# A nanobody against a Burkholderia acyl carrier protein, side chain by side chain

The surface this nanobody covers is a largely hydrophobic helical face, flanked by loops that carry serines, acidic groups and a methionine. It belongs to an acyl carrier protein family member from an unclassified Burkholderia.

Target sequence: MENGIAEKNAFVAKVIGILEHIMAHKELDIHIEPDTPLFDSRILDSVTFVEFITALEVELDVSVPDQKMSTQFFATPAHIGEHFGN

Starting nanobody (VHH): QVQLVESGGGLVQAGGSLRLSCTASGRTISTAMMAWFRQAPGKERDRVSAINSDGSATWYHDSVKGRFTISRDNAKNTVYLQMNSLKPEDTAVYYCAAMDFDLDDSGGFYHYWGQGTQVTVSS

Here is the predicted structure of the unmutated complex.
């Protein structure tokens, strides 16, 4: 239980790091929390989503099935951790 | 309303190449993420490749990396999939899809779909 929670928190932190790195390349230094609404805040959009998915798969060894390609699975870093975390 | 029309499919020998095109009408796709999907008989539909709205980032399924290339020409409202070194397992109906991130749709990311174009790779 505790190892699983620590691993999920570490996974969510890595997700946040990827997002902040992408935002820094777009000249936005923003702080992202596990509950930050990624689409409403325009952190994820038509420019950044492909870059993010690529990074998620390459850096975190995550496979995103078609059935999970929807905003509800990517709404916040915490949601991403819930649905794609180890 | 966006209408997507795929073309360029057909029958090709293994090792061959095809170039698929997907042209949009009704609305520009210059602000949309675009993707190619495929569905073989008896299989679930799989995402093959995706490209962001300005073309600066691409994604490929592992089964096609190094063989397929997605590109876009926003001035022509068109997305392409160059398929090289084709294999019989690439046989499928290929679909073009567009995602509009104007948002809060709990259904799926891909709001617009083409009718598909058949690709058949013979051994």
């Amino acid at each position: 239980m505790e190892n699983g929670i620590a691993e999920k928190n570490a996974f969510v932190a890595k997700v946040i790091g990827i997002l902040e790195h992408i935002m820094a390349h777009k000249e936005l230094d923003i702080h992202i929390e596990p509950d930050t609404p990624l689409f409403d805040s325009r952190i994820l959009d038509s420019v950044t989503f492909v870059e993010f998915i690529t990074a998620l798969e390459v850096e975190l060894d995550v496979s995103v099935p078609d059935q999970k390609m929807s905003t509800q699975f990517f709404a916040t870093p915490a949601h991403i951790g819930e649905h794609f975390g180890n | 309303q966006v209408q997507l029309v795929e073309s360029g499919g057909g029958l090709v020998q293994a090792g061959g190449s095809l170039r698929l095109s997907c042209t949009a009408s009704g609305r520009t796709i210059s602000t949309a993420m675009m993707a190619w999907f495929r569905q073989a008989p008896g299989k679930e539909r799989d995402r093959v490749s995706a490209i962001n709205s300005d073309g600066s980032a691409t994604w490929y399924h592992d089964s096609v990396k190094g063989r397929f290339t997605i590109s876009r020409d926003n001035a022509k409202n068109t997305v392409y999939l160059q398929m090289n070194s084709l294999k019989p397992e690439d046989t499928a109906v290929y679909y073009c899809a567009a995602m509009d991130f104007d948002l809060d749709d709990s259904g799926g990311f891909y709001h617009y779909w083409g009718q598909g174009t058949q690709v058949t790779v013979s051994s």

Every structure and binding outcome here is computed, and none is measured. Numbering runs sequentially along each chain and follows no antibody scheme.

At the start, the binder's CDR1 and CDR2 cover the target from Ser46 to Glu57, CDR3 lies against target Phe39, Phe49 and the loop around Met69, and the framework reaches target Asp66 and Gln67. All replacements are in the binder, and each design is compared with the best so far, the working design.

## The central helix and the neighbouring aromatic patch

Predicted binding after Asn52Tyr is reduced. In CDR2, Asn52 hydrogen bonds to the backbone of target Val47 and rests against Val47 and Val50. With tyrosine, no reliable complex emerges. A long aromatic side chain probably cannot reproduce the short amide's approach to the backbone, and Asn52 stays.

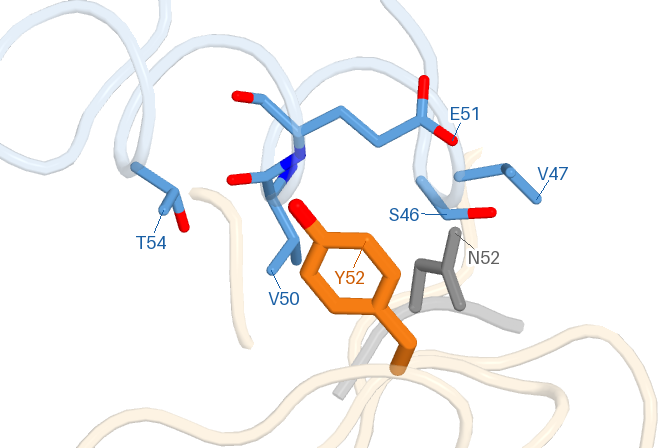
Asn52Tyr near target Ser46, Val47 and Val50, with the old side chain gray, the new one orange and target residues blue. Here and below, any dashes link polar atoms that lie close in one sampled model; the discussion ignores those that don't recur across predictions.

Phe109Met likely makes a better binder than the working design. This CDR3 phenylalanine contacts target Phe39, Phe49, Met69, Ser70, Thr71 and Phe74. Methionine gives up Phe39 and Phe74 but keeps the rest, so a flexible hydrophobic chain may fit this patch more comfortably than a rigid ring. Met109 is carried forward.

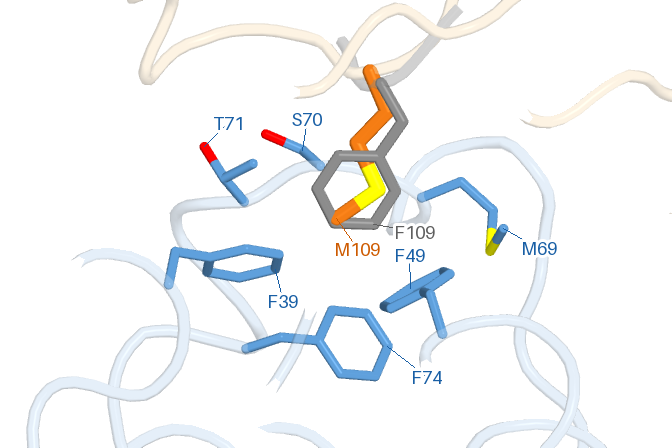
Phe109Met among target Phe39, Phe49, Met69 and Phe74.

Against the working design, Ala57Ser is predicted to leave binding about the same. Either residue at this CDR2 position sits against target Val50 and Glu51, and the hydroxyl finds no hydrogen bond to the target. Binder Arg45 loses its salt bridge to target Asp66, and binder Tyr110 leaves target Met69, at no apparent net cost. Alanine stays.

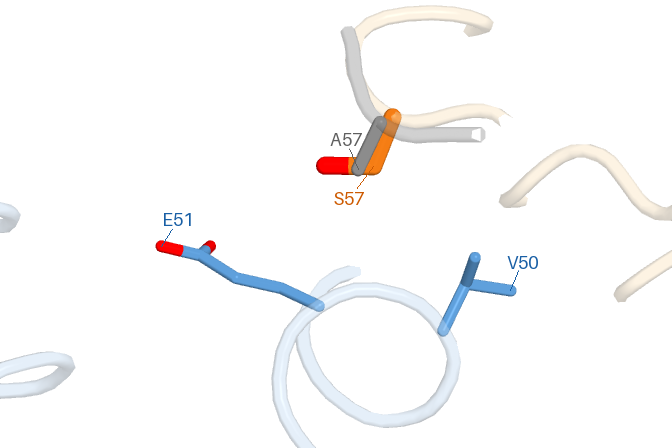
Ala57Ser beside target Val50 and Glu51.

With Phe101Arg, predicted binding falls below that of the working design. The CDR3 ring lies across target Phe39, Asp45, Ser46 and Phe49, whereas the arginine variant cannot be placed with confidence. Although target Asp45 offers an opposite charge, the aromatic surroundings probably make a charged group costly to bury. Phe101 is kept.

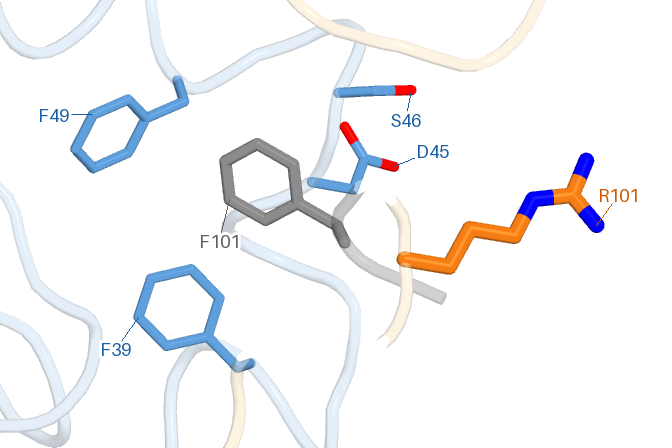
Phe101Arg laid onto the earlier design's pose, with target Phe39, Asp45, Ser46 and Phe49.

For Thr58His, expected affinity is maintained. Thr58 in CDR2 hydrogen bonds to target Thr54 through its backbone, while histidine only grazes target Val50 and Thr54. The side chain seems to matter little here, and the working design does not change.

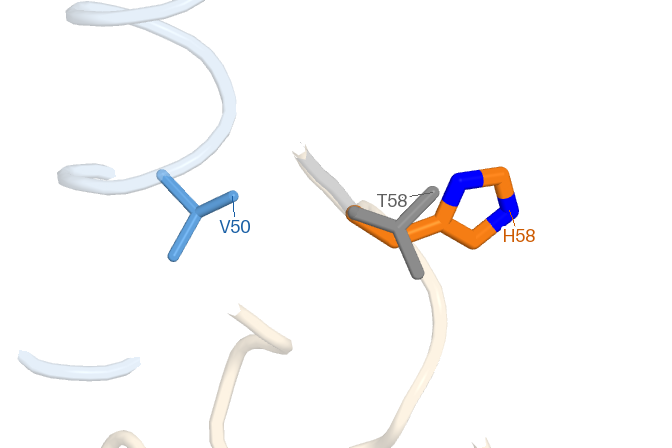
Thr58His near target Val50.

Modelled binding after Tyr110Lys is reduced. The CDR3 tyrosine leans on target Met69, and with lysine the binding arrangement becomes uncertain. That same contact disappears harmlessly in the Ala57Ser design, so its loss alone is a weak explanation. The ring may also support the shape of CDR3, and it is retained.

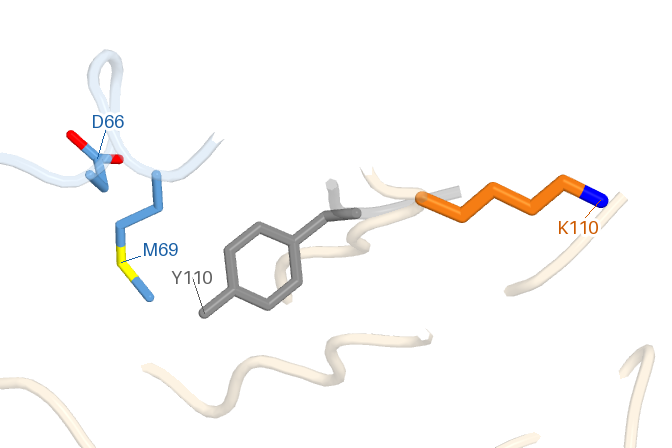
Tyr110Lys near target Asp66 and Met69.

Ala57Ile likely gives a far poorer binder than the working design. Alanine fits against target Val50 and Glu51, but isoleucine yields no dependable complex. Since serine is tolerated, branching close to the backbone may be the problem, either crowding the helix or straining CDR2. The replacement is dropped.

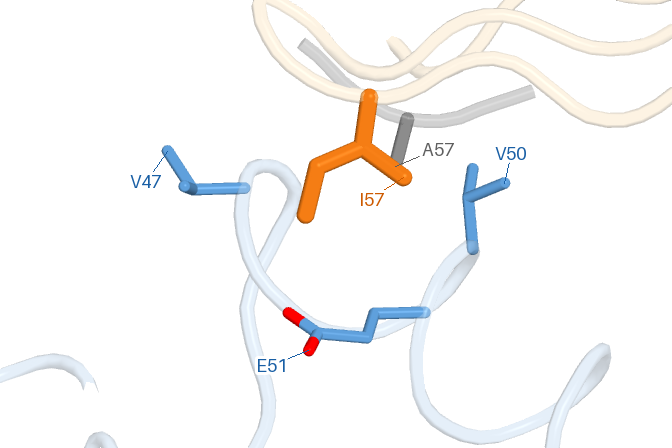
Ala57Ile beside target Val47, Val50 and Glu51.

## CDR1, CDR2 and the rim of CDR3

Against the working design, Asn52Glu + Trp59Leu + Asp102Glu is predicted to bind far more weakly. Beforehand, binder Asn52 bonds to the backbone of target Val47, and Trp59 in CDR2 covers target Ile53, Thr54 and Glu57, hydrogen bonding to the last. Asp102 in CDR3 has no steady partner at this stage.

The variant has no trustworthy placement. A negative charge beside the target's valines and the loss of the indole are both plausible causes, but their effects cannot be separated. None of these replacements is kept.

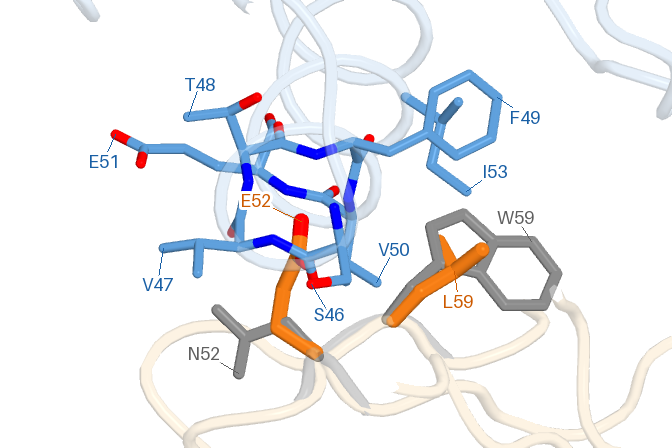
Asn52Glu + Trp59Leu laid onto the earlier design's pose, with target Val47, Val50, Glu51 and Ile53.

With Ala32Tyr + Thr58His + Gly107Asp, the nanobody likely ranks above the working design as a binder. Tyr32 in CDR1 brushes target Ser46, where alanine has no steady contact. His58 again trades a backbone hydrogen bond for light contact with target Val50 and Thr54, and Asp107 in CDR3 loses the glycine's backbone bond to target Ser70.

Elsewhere, salt bridges form from binder Arg47 to target Asp66 and from binder Asp102 to target Arg42, while binder Arg45 releases target Asp66 and binder Trp59 leaves target Ile53. The gain may come from this rearrangement, though no single replacement can take the credit. All three are carried forward.

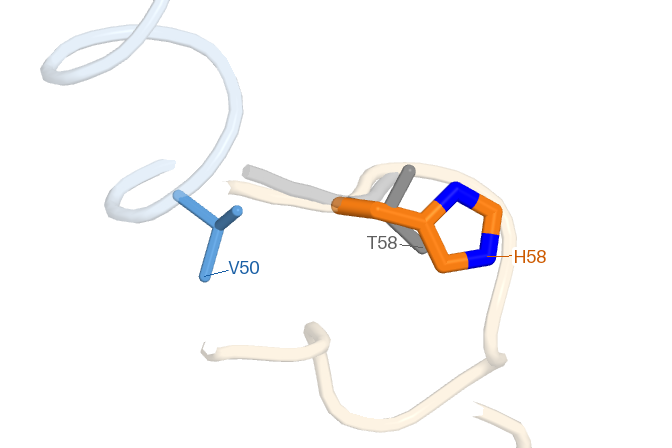
Thr58His from the combined design, shown with target Val50.

For Met33Val, predicted affinity is greatly improved. Methionine in CDR1 touches target Phe49 and Val50, whereas valine sits against Ser46 and Val50. In CDR3, Met99 now reaches target Phe49 and Asp105 hydrogen bonds to target Ser70, although target Met69 loses its packing with binder Arg47 and its backbone bond with binder Met109. The compact hydrophobic side chain may let the neighbouring loops settle more favorably. Val33 joins the working design.

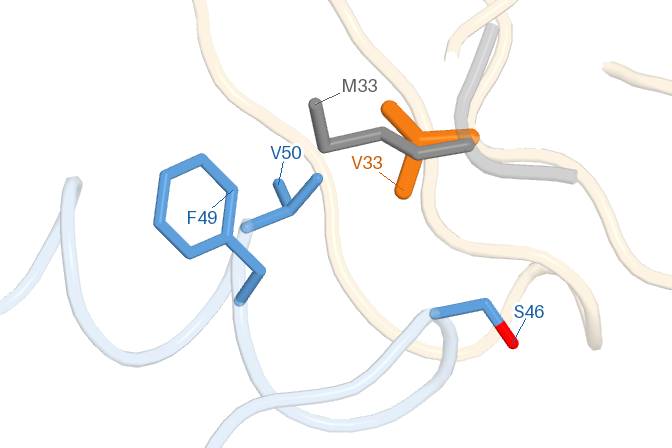
Met33Val beside target Ser46, Phe49 and Val50.

## Around target Ser46 and along the helix

Computed binding after Ile51Val + Ser53Gly + Asp105His is sharply reduced. Binder position 51 in CDR2 only skims target Val50 with either residue. Gly53 keeps the backbone-to-backbone bond with target Ser46 but loses the serine's side-chain hydrogen bonds and packing. His105 stays against target Thr71, with a backbone bond in place of the aspartate's side-chain bonds to Ser70 and Thr71.

Binder Arg47 also switches from target Asp66 to Glu57 and regains Met69, while binder Arg45 takes over Asp66. Losing short polar side chains in both loops is a plausible cause, and the set is discarded.

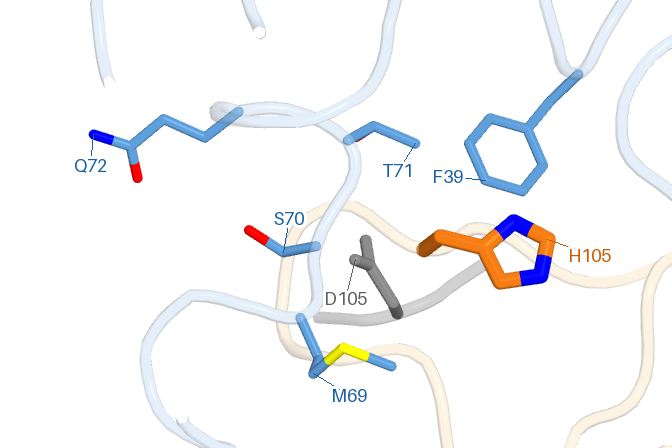
Asp105His near target Ser70, Thr71 and Gln72.

Ala57His likely leaves binding on par with the working design. Histidine rests against target Glu51 as alanine does, and the bond from binder Asp105 to target Ser70 disappears without an evident penalty. Size alone therefore does not explain the isoleucine result, which makes branching at the beta carbon the more plausible reason. Ala57 remains.

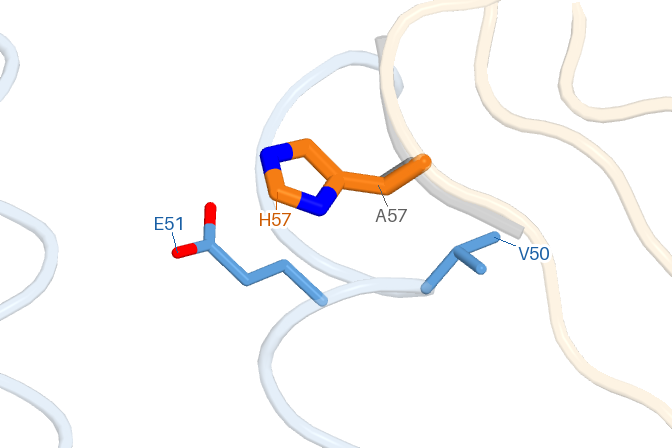
Ala57His beside target Val50 and Glu51.

Against the working design, Ser53Tyr is predicted to give a far poorer binder. Ser53 in CDR2 hydrogen bonds to both the backbone and the side chain of target Ser46, and the tyrosine variant finds no convincing position. Tyrosine also has a hydroxyl, but probably holds it much too far out to serve. Serine stays.

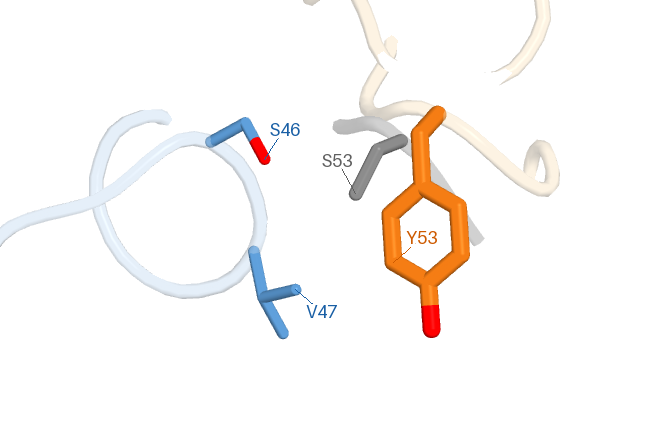
Ser53Tyr beside target Ser46 and Val47.

With Ser53Trp, expected binding falls far below that of the working design. Tryptophan keeps the backbone bond to target Ser46 and lies against Ser46 and Val47, but the serine's side-chain hydrogen bonds are gone. Binder Asn52 also stops packing against target Val47, and binder Asp105 loses target Ser70. Added hydrophobic surface apparently cannot replace the close polar fit, so Ser53 is again retained.

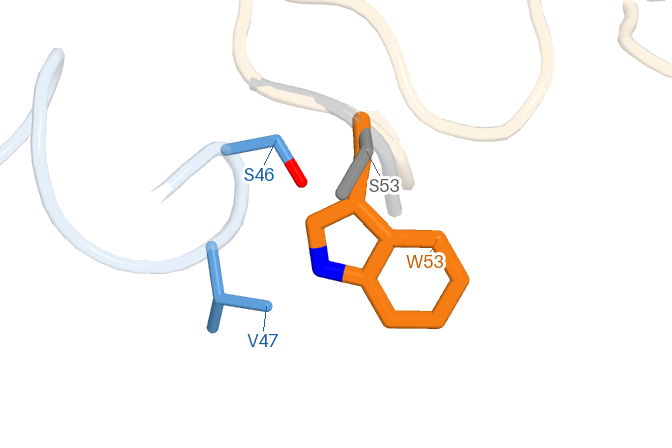
Ser53Trp with target Ser46 and Val47.

For Trp59Ala, modelled affinity worsens. The indole covers target Thr54 and Glu57 and hydrogen bonds to Glu57, while alanine scarcely reaches Val50 and Thr54. Binder Ala57 and Asp105 lose target Glu51 and Ser70, respectively. A new salt bridge from binder Arg47 to target Glu57, and contacts from binder Met109 and Tyr110 to target Met69, seem insufficient to offset the missing ring. Trp59 is kept.

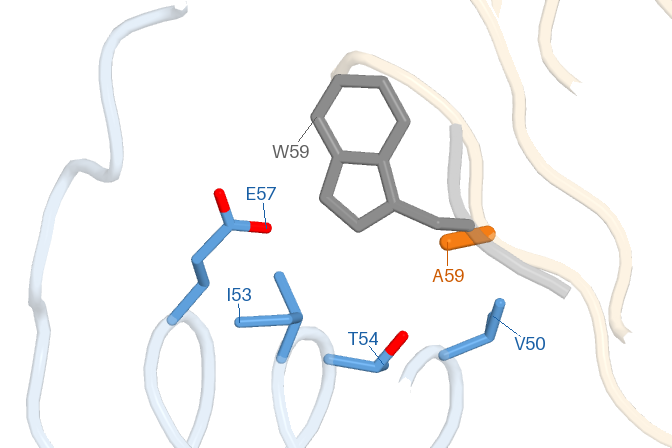
Trp59Ala near target Val50, Ile53, Thr54 and Glu57.

Predicted binding after Thr31Asn + Val33Ser + Trp59Lys is greatly reduced. In the working design, the backbone of Thr31 in CDR1 bonds to target Ser46, Val33 meets target Ser46 and Val50, and Trp59 covers target Thr54 and Glu57. The variant gives no reliable complex. Lysine could in principle pair with target Glu57, but the set removes much hydrophobic surface, which may be the larger effect. The individual contributions are unknown, and none of the replacements is adopted.

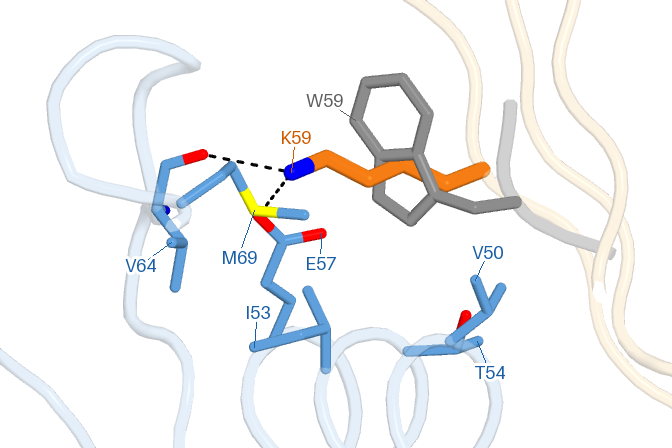
Trp59Lys near target Ile53, Thr54, Glu57 and Val64.

## The loops at target Thr71 and Val47

Asp105Gln likely makes a poorer binder than the working design. The aspartate side chain hydrogen bonds to target Ser70 and Thr71, whereas glutamine touches Thr71 but bonds only through its own backbone. Binder Phe101 gains target Leu44, binder Arg47 gains target Met69, and the backbone of binder Ser106 bonds to target Thr71. Even so, a short carboxylate appears better suited to this loop's hydroxyl and backbone groups, and Asp105 stays.

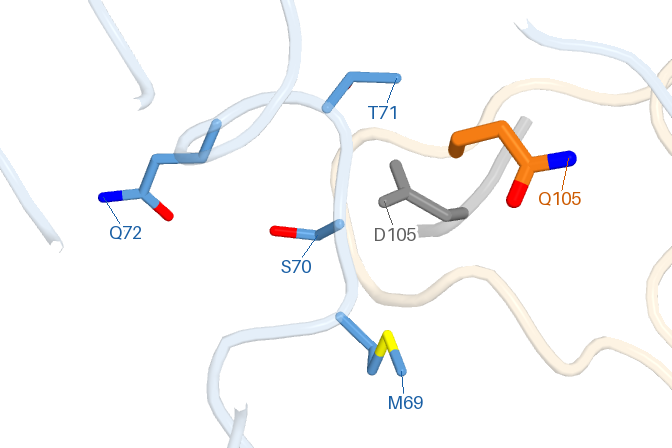
Asp105Gln beside target Met69, Ser70, Thr71 and Gln72.

Against the working design, Asp54Leu is predicted to give a better binder. The CDR2 aspartate hardly meets target Val47, while leucine packs against it with no other contact changes. Giving a hydrophobic residue a nonpolar neighbour in place of a charge is the likely benefit. Leu54 is carried forward.

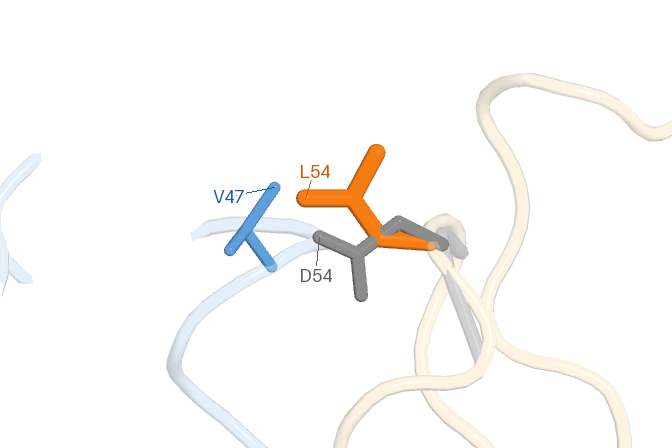
Asp54Leu beside target Val47.

With His58Thr + Asp105Glu + Met109Phe, the nanobody likely ranks below the working design as a binder. His58 by now has a backbone bond to target Thr54, which gives way to light contact with threonine. Glu105 merely grazes target Thr71 and loses the aspartate's hydrogen bonds. Phe109 keeps the methionine's contacts, now including target Phe39, and adds target Phe74 and a backbone bond to Met69.

Binder Glu44, Arg47 and Phe101 also gain target Gln67, Met69 and Leu44, respectively, so added contacts are no guarantee of a better prediction. Earlier single replacements make positions 105 and 109 the likelier culprits, though neither is isolated here. The set is dropped.

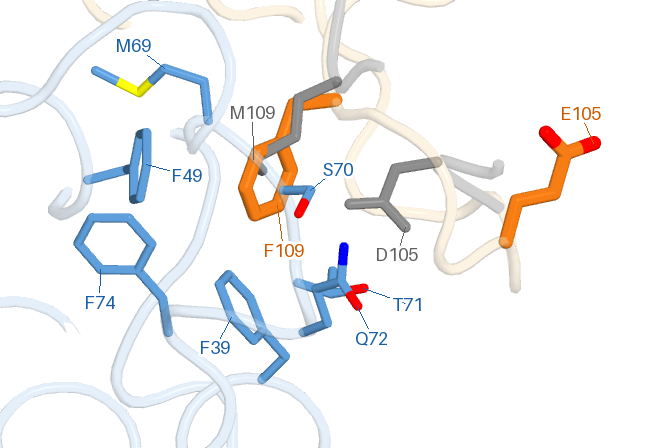
Met109Phe + Asp105Glu among target Phe39, Phe49, Met69, Thr71 and Phe74.

## The interface as a whole

The best design overall carries Ala32Tyr + Met33Val + Asp54Leu + Thr58His + Gly107Asp + Phe109Met. It is predicted to bind far better than the starting nanobody, and its interface is modelled with confidence.

Final sequence: QVQLVESGGGLVQAGGSLRLSCTASGRTISTYVMAWFRQAPGKERDRVSAINSLGSAHWYHDSVKGRFTISRDNAKNTVYLQMNSLKPEDTAVYYCAAMDFDLDDSDGMYHYWGQGTQVTVSS

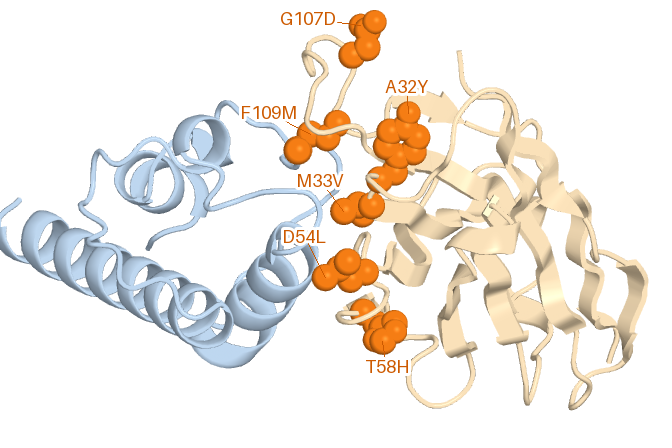
The whole final complex, with the target pale blue, the binder pale orange and side chains that differ from the start as orange spheres.

The predictions favor well-fitted hydrophobic side chains over the target's nonpolar face. On the binder, that means a compact Val33 against target Val50, Leu54 against target Val47, and an aromatic Phe101 with a flexible Met109 over target Phe39 and Phe49. Binder Trp59 supplies a broad ring and a hydrogen bond at target Glu57, and Tyr110 is preferred to lysine even without a lasting contact.

Beside that packing, they favor short polar side chains: binder Asn52 at the backbone of target Val47, Ser53 at target Ser46, and Asp105 at target Thr71. Salt bridges from binder Arg47 and Asp102 to target Asp66 and Arg42 complete the rim, though their separate value is untested. Binder position 58 accepts threonine or histidine, and position 57 accepts alanine, serine or histidine.

The binder changes to avoid, according to these predictions, are large aromatics at 52 or 53, isoleucine at 57, removal of the ring at 59, a positive charge at 101 or 110, and longer substitutes for Asp105.